Tuning a minibinder against beta-phosphoglucomutase

Beta-phosphoglucomutase is an enzyme that interconverts beta-glucose 1-phosphate and glucose 6-phosphate. The site addressed here consists mainly of a loop rich in aspartate and proline, and a neighboring helix that mixes hydrophobic and charged side chains.

Target sequence: MTKLSLPDSIRACLFDLDGVLTRTAVVHAAAWKQMFDEFLRRRDGPSYRPFDSARDYDEYVDGRPRADGVRTFLASRDIDLPEGEPDDPPDADTVHGLGNRKNILVLEKIREEGVEAYPGSVRFVKAARAGGLRTAVVSSSANCRDVLIAAGIEDLFEVRIDGVVAAERKLPGKPHPDTFLEAARELDTAPEAAAVFEDALAGMEAGRSGHFGCVVGVDRVGQADALRAHGADIVVKDLAELLEDDS

Starting minibinder, 71 residues: SPIPFDEGRYRRTMAAMERLAVRAARRGPEILAMVRRFARALEAARGDGDRFEYLMDWLERYLDAVDLPLD

Modelled complex:
């Protein structure tokens, strides 16, 4: 029986998708940059100020619901666009239109590159299940189910709270704790008995504010100190580090 | 430089979108909804060459991404 380096009181694991289970955080970052650079270039001409893949991504869009990411970045540049409607076509210069452009670019990049699950994360999820822990995926992405299927790991999770479910249930997105709390509720697990696994600062804040039993930061890009500052109780580079038989 | 609107290309495209909706329905409700969203936007772009072609670029990206050729 493989032991997990989690508090003994933990009965459920709530996993983010992108950057935790699958190598798709970089796909989202590239899609945001491409979308905003194309928008800014059309708006401002060849001398536009590009989207910064590190600073702008981390501060305004990473881990947030799509429309929230658009709103916060545009606000940082003093750009005022109409909200629009969720059904806006991608040619509309609205918050929702830009969000739809970003979504199409994500789908394009996934088709071109495929989806890879992190092997250490898959091993950890399987070990957690074998140990009787319940598992959920909690993602801001509306593409979560398709990514899980493409990565071949959909069957590892009892509950999926993603961007589609959050919109249907009117749940505020990360950094609010609501999507993690909903996942815990569907697993019949008190937040104090659930562990949250995230790689984004907004997700750390969601884990902290929800008062979960353990918040695990997954450091994919060298931001361990920031993850701790935003609520991580444990920081690892790979979930396999939490497997005590894997030394 | 503005792109001139091509009425013939518009009519051919709208006919293709009608056929595409049938195929999209077999792929699922989300793909069908997106195809119908594009069709409405293309119809609204009639007479506007720049907007029509910009929207066609996005349609092509989407259809490639979901492996659903316009034909």
């Amino acid at each position: 029986m493989t032991k997990l380096s989690l508090p003994d009181s933990i009965r459920a694991c709530l996993f983010d998708l992108d950057g935790v289970l699958t190598r798709t955080a970089v796909v989202h970052a590239a899609a945001w940059k491409q979308m905003f650079d194309e928008f800014l270039r059309r708006r401002d001409g060849p001398s536009y100020r590009p989207f910064d893949s590190a600073r702008d991504y981390d501060e305004y869009v990473d881990g947030r619901p799509r429309a929230d990411g658009v709103r916060t970045f545009l606000a940082s540049r003093d750009i005022d666009l109409p909200e629009g409607e969720p059904d806006d076509p991608p040619d509309a210069d609205t918050v929702h239109g830009l969000g739809n452009r970003k979504n199409i670019l994500v789908l394009e990049k996934i088709r071109e590159e495929g989806v890879e699950a992190y092997p250490g994360s898959v091993r950890f999820v399987k070990a957690a299940r074998a140990g009787g822990l319940r598992t959920a995926v909690v993602s801001s992405s509306a593409n979560c189910r398709d990514v899980l299927i493409a990565a071949g790991i959909e069957d590892l999770f009892e509950v999926r709270i993603d961007g589609v479910v959050a919109a249907e249930r009117k749940l505020p997105g990360k950094p609010h704790p609501d999507t993690f709390l909903e996942a815990a509720r569907e697993l019949d697990t008190a937040p104090e008995a659930a562990a949250v696994f995230e790689d984004a600062l907004a997700g750390m804040e969601a884990g902290r504010s929800g008062h979960f039993g353990c918040v695990v930061g997954v450091d994919r890009v060298g931001q361990a100190d920031a993850l701790r500052a935003h609520g991580a109780d444990i920081v690892v580079k790979d979930l396999a580090e939490l497997l005590e038989d894997d030394s | 430089s503005p792109i001139p609107f091509d009425e013939g290309r518009y009519r051919r495209t709208m006919a293709a979108m009608e056929r595409l909706a049938v195929r999209a329905a077999r792929r699922g409700p989300e793909i069908l909804a997106m195809v119908r969203r594009f069709a409405r936007a293309l119809e609204a772009a009639r007479g506007d060459g720049d907007r029509f072609e910009y929207l066609m670029d996005w349609l092509e990206r989407y259809l490639d991404a979901v492996d659903l050729p316009l034909d």

At the start, the binder's second helix meets the target loop, Asp87 to Asp91. Its third helix reaches both that loop and the target helix, from Arg101 to Arg111. Every structure and binding outcome here comes from computation rather than measurement. A script picks the mutations, and each candidate is built on and compared with the current lead, the best design so far.

1. What happens with Arg51→Met + Tyr54→Glu + Leu55→Phe? Prediction: the candidate scores far below the starting design. All three third-helix residues originally touch target Asp91, Arg51 through a salt bridge, and Tyr54 also hydrogen-bonds to target Arg42 and Arg101. Losing a positive charge and adding a negative one near an aspartate may hurt, as may the bulkier ring, but there is no reliable model to separate these effects.

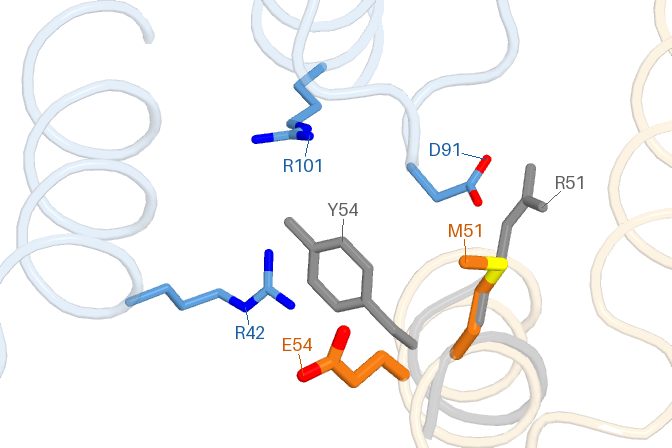
Tyr54→Glu and Arg51→Met overlaid on the earlier pose near target Arg42, Asp91 and Arg101, with old side chains gray, new ones orange and target residues blue. In every panel, a dashed line is a polar contact in that particular model; the text goes by what most predictions agree on, which may be fewer bonds.

2. How does Arg51→Leu + Arg61→Val + Val66→Leu fare? Prediction: it is computed to be strongly unfavorable. In the lead's third helix, Arg51 and Arg61 pair with target Asp91 and Glu38, while Val66 has no consistent partner. The candidate cannot be placed with confidence, but hydrocarbon side chains cannot form either salt bridge, a plausible cost.

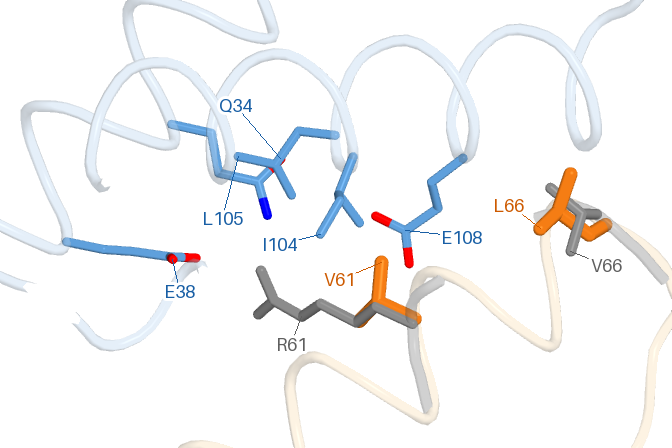
Arg61→Val and Val66→Leu overlaid on the earlier pose, with target Glu38, Leu105 and Glu108.

3. What does Ala65→Val do? Prediction: this design binds more weakly than the current lead. Ala65, late in the third helix, rests against target Leu107 and Glu108. Valine's branched side chain may need more room than this spot offers, though its position is uncertain.

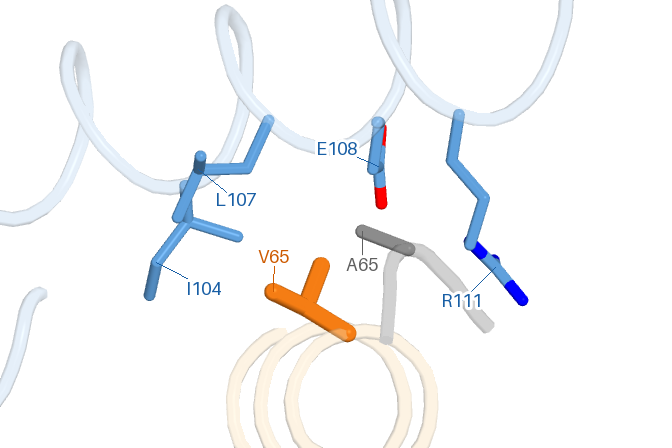
Ala65→Val beside target Ile104, Leu107, Glu108 and Arg111.

4. What about Trp58→Gln? Prediction: it scores far below the current lead. From the middle of the third helix, Trp58 spans both parts of the site, touching target Pro90, Arg101, Ile104 and Leu105. No dependable complex emerges with glutamine, which is probably too small and polar to replace that broad aromatic surface.

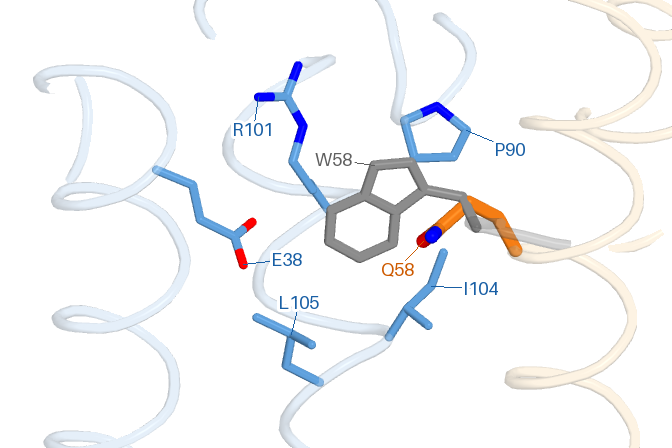
Trp58→Gln among target Pro90, Arg101, Ile104 and Leu105.

5. How does the interface respond to Phe38→His? Prediction: the mutation is computed to be unfavorable. The binder's Phe38, in the second helix, lies against target Pro90. Histidine keeps a ring, but a smaller, more polar one that may suit proline's hydrocarbon face less well. Its own contacts are unresolved.

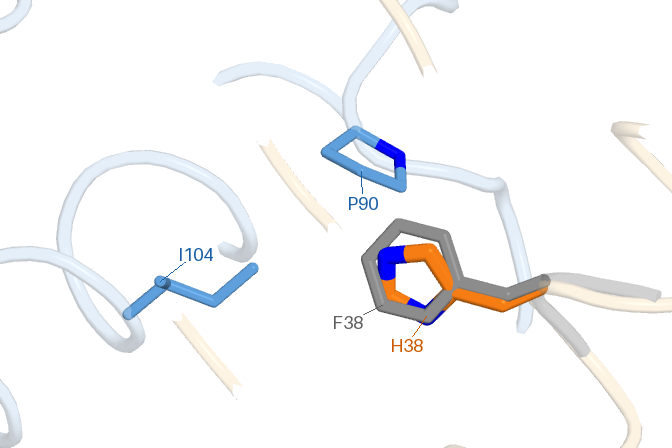
Phe38→His next to target Pro90 and Ile104.

6. Where does Ala41→Tyr + Arg61→Trp + Tyr62→Met land? Prediction: it scores far below the current lead. Before the change, binder Ala41 touches target Pro89, Arg61 meets target Glu38 and Leu105, and Tyr62 leans on target Ile104. Crowding by two large rings or the loss of a salt bridge could be responsible, but the new arrangement is too uncertain to tell.

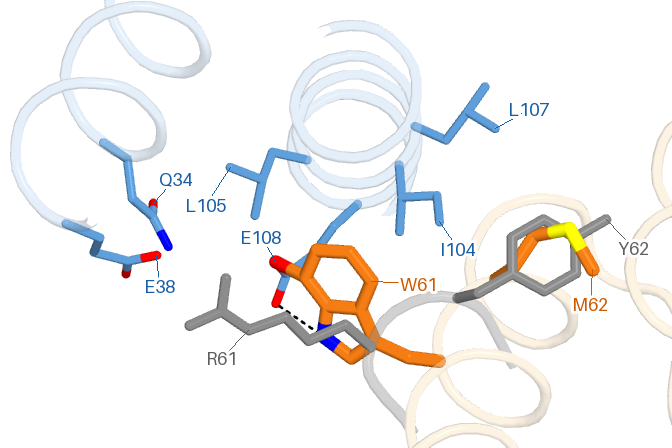
Arg61→Trp and Tyr62→Met with target Glu38, Ile104 and Leu105.

7. What comes of Asp67→Glu? Prediction: it scores about level with the current lead, so the starting design stays. In the loop after the binder's third helix, either acid forms a salt bridge with target Arg111. That pairing seems to tolerate an extra carbon.

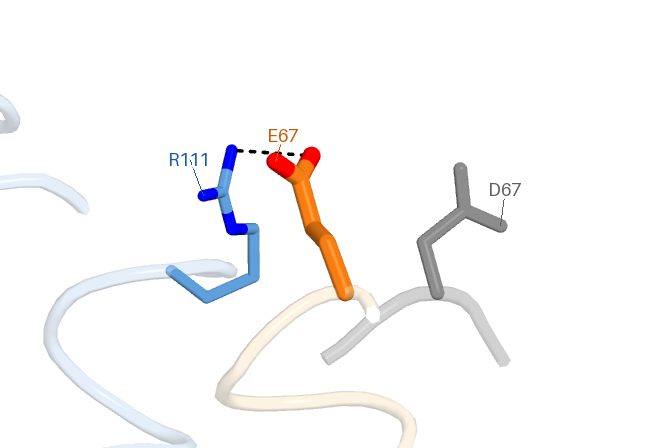
Asp67→Glu beside target Arg111.

8. What is the effect of Arg37→Ile? Prediction: the candidate binds much more tightly and becomes the current lead. Arg37, in the second helix, lies along target Asp87, Asp88 and Pro89 and hydrogen-bonds to the Asp87 backbone. Isoleucine gives up that bond but still touches Asp87 and Pro89. Elsewhere, binder Met34 gains contact with target Ile104, binder Arg61 leaves target Leu105, and binder Glu30 approaches the similarly charged target Asp146. Despite the loop's acidity, a compact hydrophobic side chain may seat the helix better.

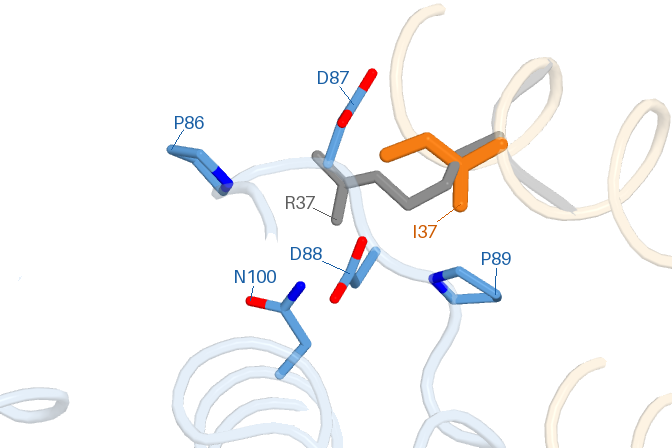
Arg37→Ile near target Asp87, Asp88 and Pro89.

9. What does Leu55→Phe do on its own? Prediction: it is computed to be strongly unfavorable. Binder Leu55 sits against target Asp91, and the phenylalanine version has no trustworthy placement. A rigid ring may be too bulky beside the loop, which could also account for part of the first candidate's result.

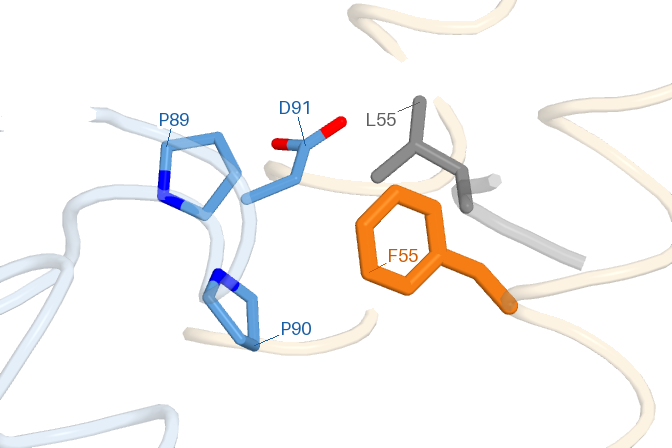
Leu55→Phe near target Pro89, Pro90 and Asp91.

10. How does Tyr62→Phe + Val66→Leu + Asp67→Ala compare? Prediction: it scores below the current lead. Binder Tyr62 reaches target Ile104 and Leu107, whereas phenylalanine keeps only Ile104. The salt bridge to target Arg111 disappears, with Ala67 and Leu66 merely grazing that residue. These losses seem to outweigh any relief as binder Glu30 moves away from target Asp146.

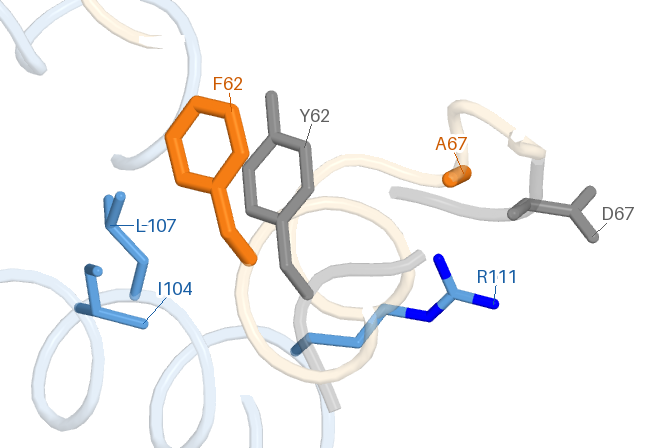
Tyr62→Phe and Asp67→Ala with target Ile104, Leu107 and Arg111.

11. What follows from Glu30→Gln + Tyr54→Ala + Asp64→Arg? Prediction: the set is computed to be favorable, and all three mutations join Ile37 in the current lead. In the second helix, neutral Gln30 touches target Val164, replacing an acid close to target Asp146. Ala54 gives up tyrosine's contacts with target Arg42 and Asp91, and position 64 trades a backbone hydrogen bond to target Arg111 for a glancing touch. Reduced charge repulsion is a reasonable explanation, but no mutation here is tested alone.

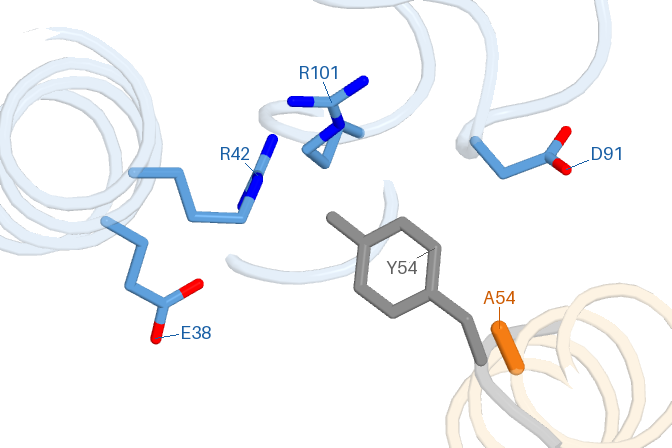
Tyr54→Ala with target Glu38, Arg42, Asp91 and Arg101.

12. What about Gly8→Ala + Ala21→Glu + Val22→Glu? Prediction: the result is essentially unchanged, and the current lead is kept. All three positions lie in the binder's first helix and have no lasting contact with the target before or after, which probably explains the neutral outcome.

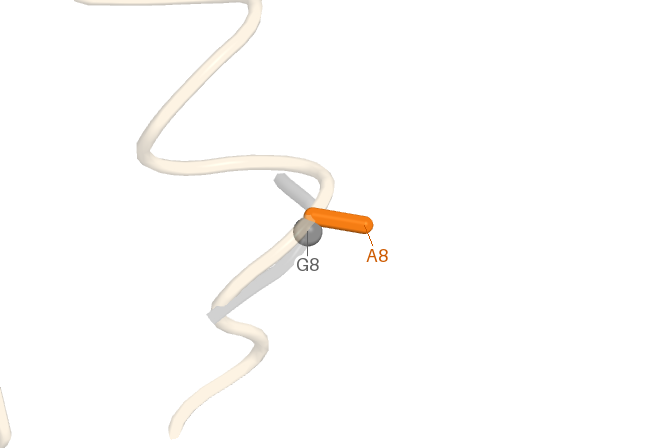
Gly8→Ala, with no target residue close enough to draw.

13. How does Ala41→Leu + Arg64→Glu + Asp67→Thr turn out? Prediction: this candidate binds much more weakly. In the lead, Ala41 sits on target Pro89, Arg64 brushes target Arg111, and Asp67 forms a salt bridge with that arginine. Leucine may crowd the proline, and threonine lacks the charge for the bridge. Without a reliable complex, both explanations remain tentative.

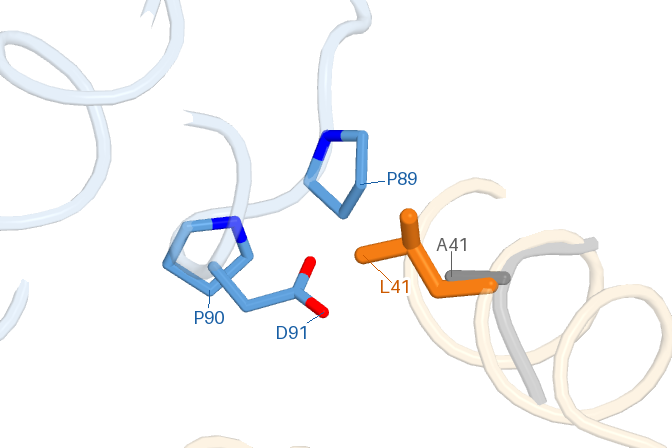
Ala41→Leu overlaid on the earlier pose near target Pro89, Pro90 and Asp91.

14. What happens with Ile37→Asn? Prediction: it scores far below the current lead. Asparagine hydrogen-bonds to the backbone of target Asp87, as arginine does in the starting design, but loses isoleucine's contact with Pro89. Binder Ala65 also parts from target Glu108. Nonpolar packing appears to be worth more here than the hydrogen bond.

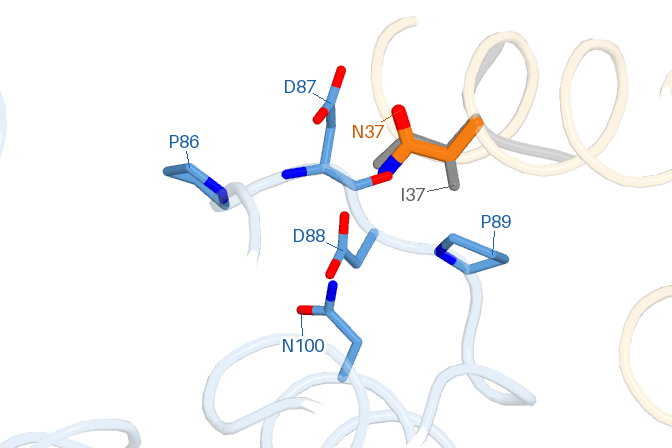
Ile37→Asn near target Asp87, Asp88 and Pro89.

15. Where does Gln30→Leu + Ile37→Leu + Leu55→Thr land? Prediction: it is computed to be strongly unfavorable. Leu30 exchanges contact with target Val164 for a light touch on Ala142 and Asn143. Leu37 keeps target Asp87 and Pro89 and adds Asp88. Thr55 hydrogen-bonds to target Asp91 in place of leucine's packing, while binder Arg51 loses its salt bridge there. That loss may matter, but the combination leaves the effect of Leu37 itself open.

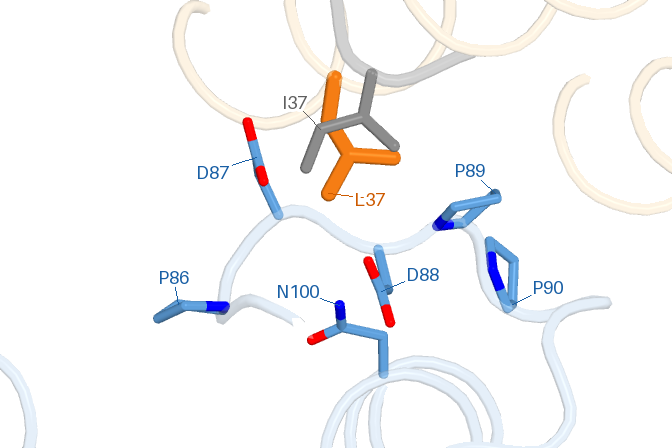
Ile37→Leu with target Asp87, Asp88, Pro89 and Pro90.

16. What does Tyr62→Arg do? Prediction: it scores below the current lead. Arginine keeps target Ile104 and swaps Leu107 for a salt bridge with Glu108, and the binder shifts. Its Ile37, Phe38 and Ala65 lose target Pro89, Pro90 and Leu107, respectively, and its Arg27 nears the positive target Arg111. New contacts from binder Gln30 to target Ala142 and binder Met34 to target Leu107 apparently do not compensate.

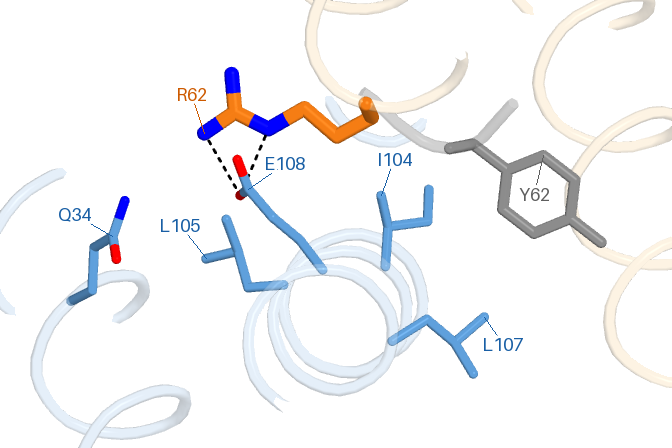
Tyr62→Arg among target Ile104, Leu107 and Glu108.

The best design overall is candidate 11, which carries Glu30→Gln + Arg37→Ile + Tyr54→Ala + Asp64→Arg. It is predicted to bind much more tightly than the starting design, with a confidently modelled interface.

Final sequence: SPIPFDEGRYRRTMAAMERLAVRAARRGPQILAMVRIFARALEAARGDGDRFEALMDWLERYLRAVDLPLD

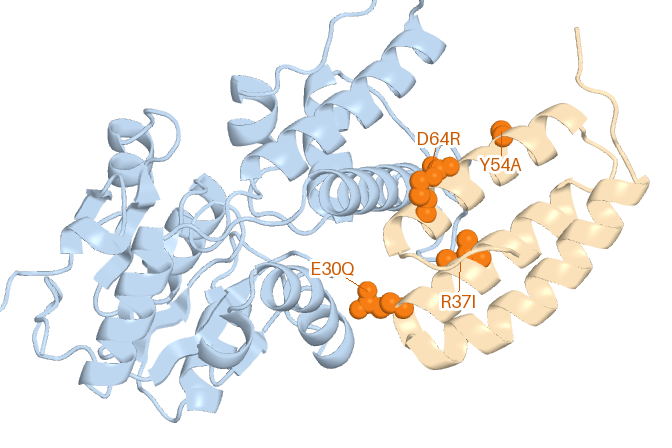
The final complex, with the target pale blue, the binder pale orange and side chains that differ from the start as orange spheres.

For this target, the predictions favor a hydrophobic center that spans the loop and the helix. On the binder, that means isoleucine at 37 and a small alanine at 41 against target Pro89, plus aromatic Phe38 and Trp58 across target Pro90 and Ile104. Binder Met34, Tyr62 and the small Ala65 extend the patch over target Ile104 and Leu107, while leucine suits position 55 beside target Asp91.

Around that center, the favored design has complementary charges. Binder Arg40, Arg51 and Arg61 pair with target Asp87, Asp91 and Glu108, and either acid at binder position 67 serves target Arg111. Neutral glutamine at binder position 30 may help, although the evidence comes from a combined change.

The predictions argue against the polar replacements tried at binder positions 37, 38 and 58, against extra bulk at 55 and 65 and possibly 41, and against gaining a hydrogen bond or salt bridge at the expense of packing on the target's two loop prolines.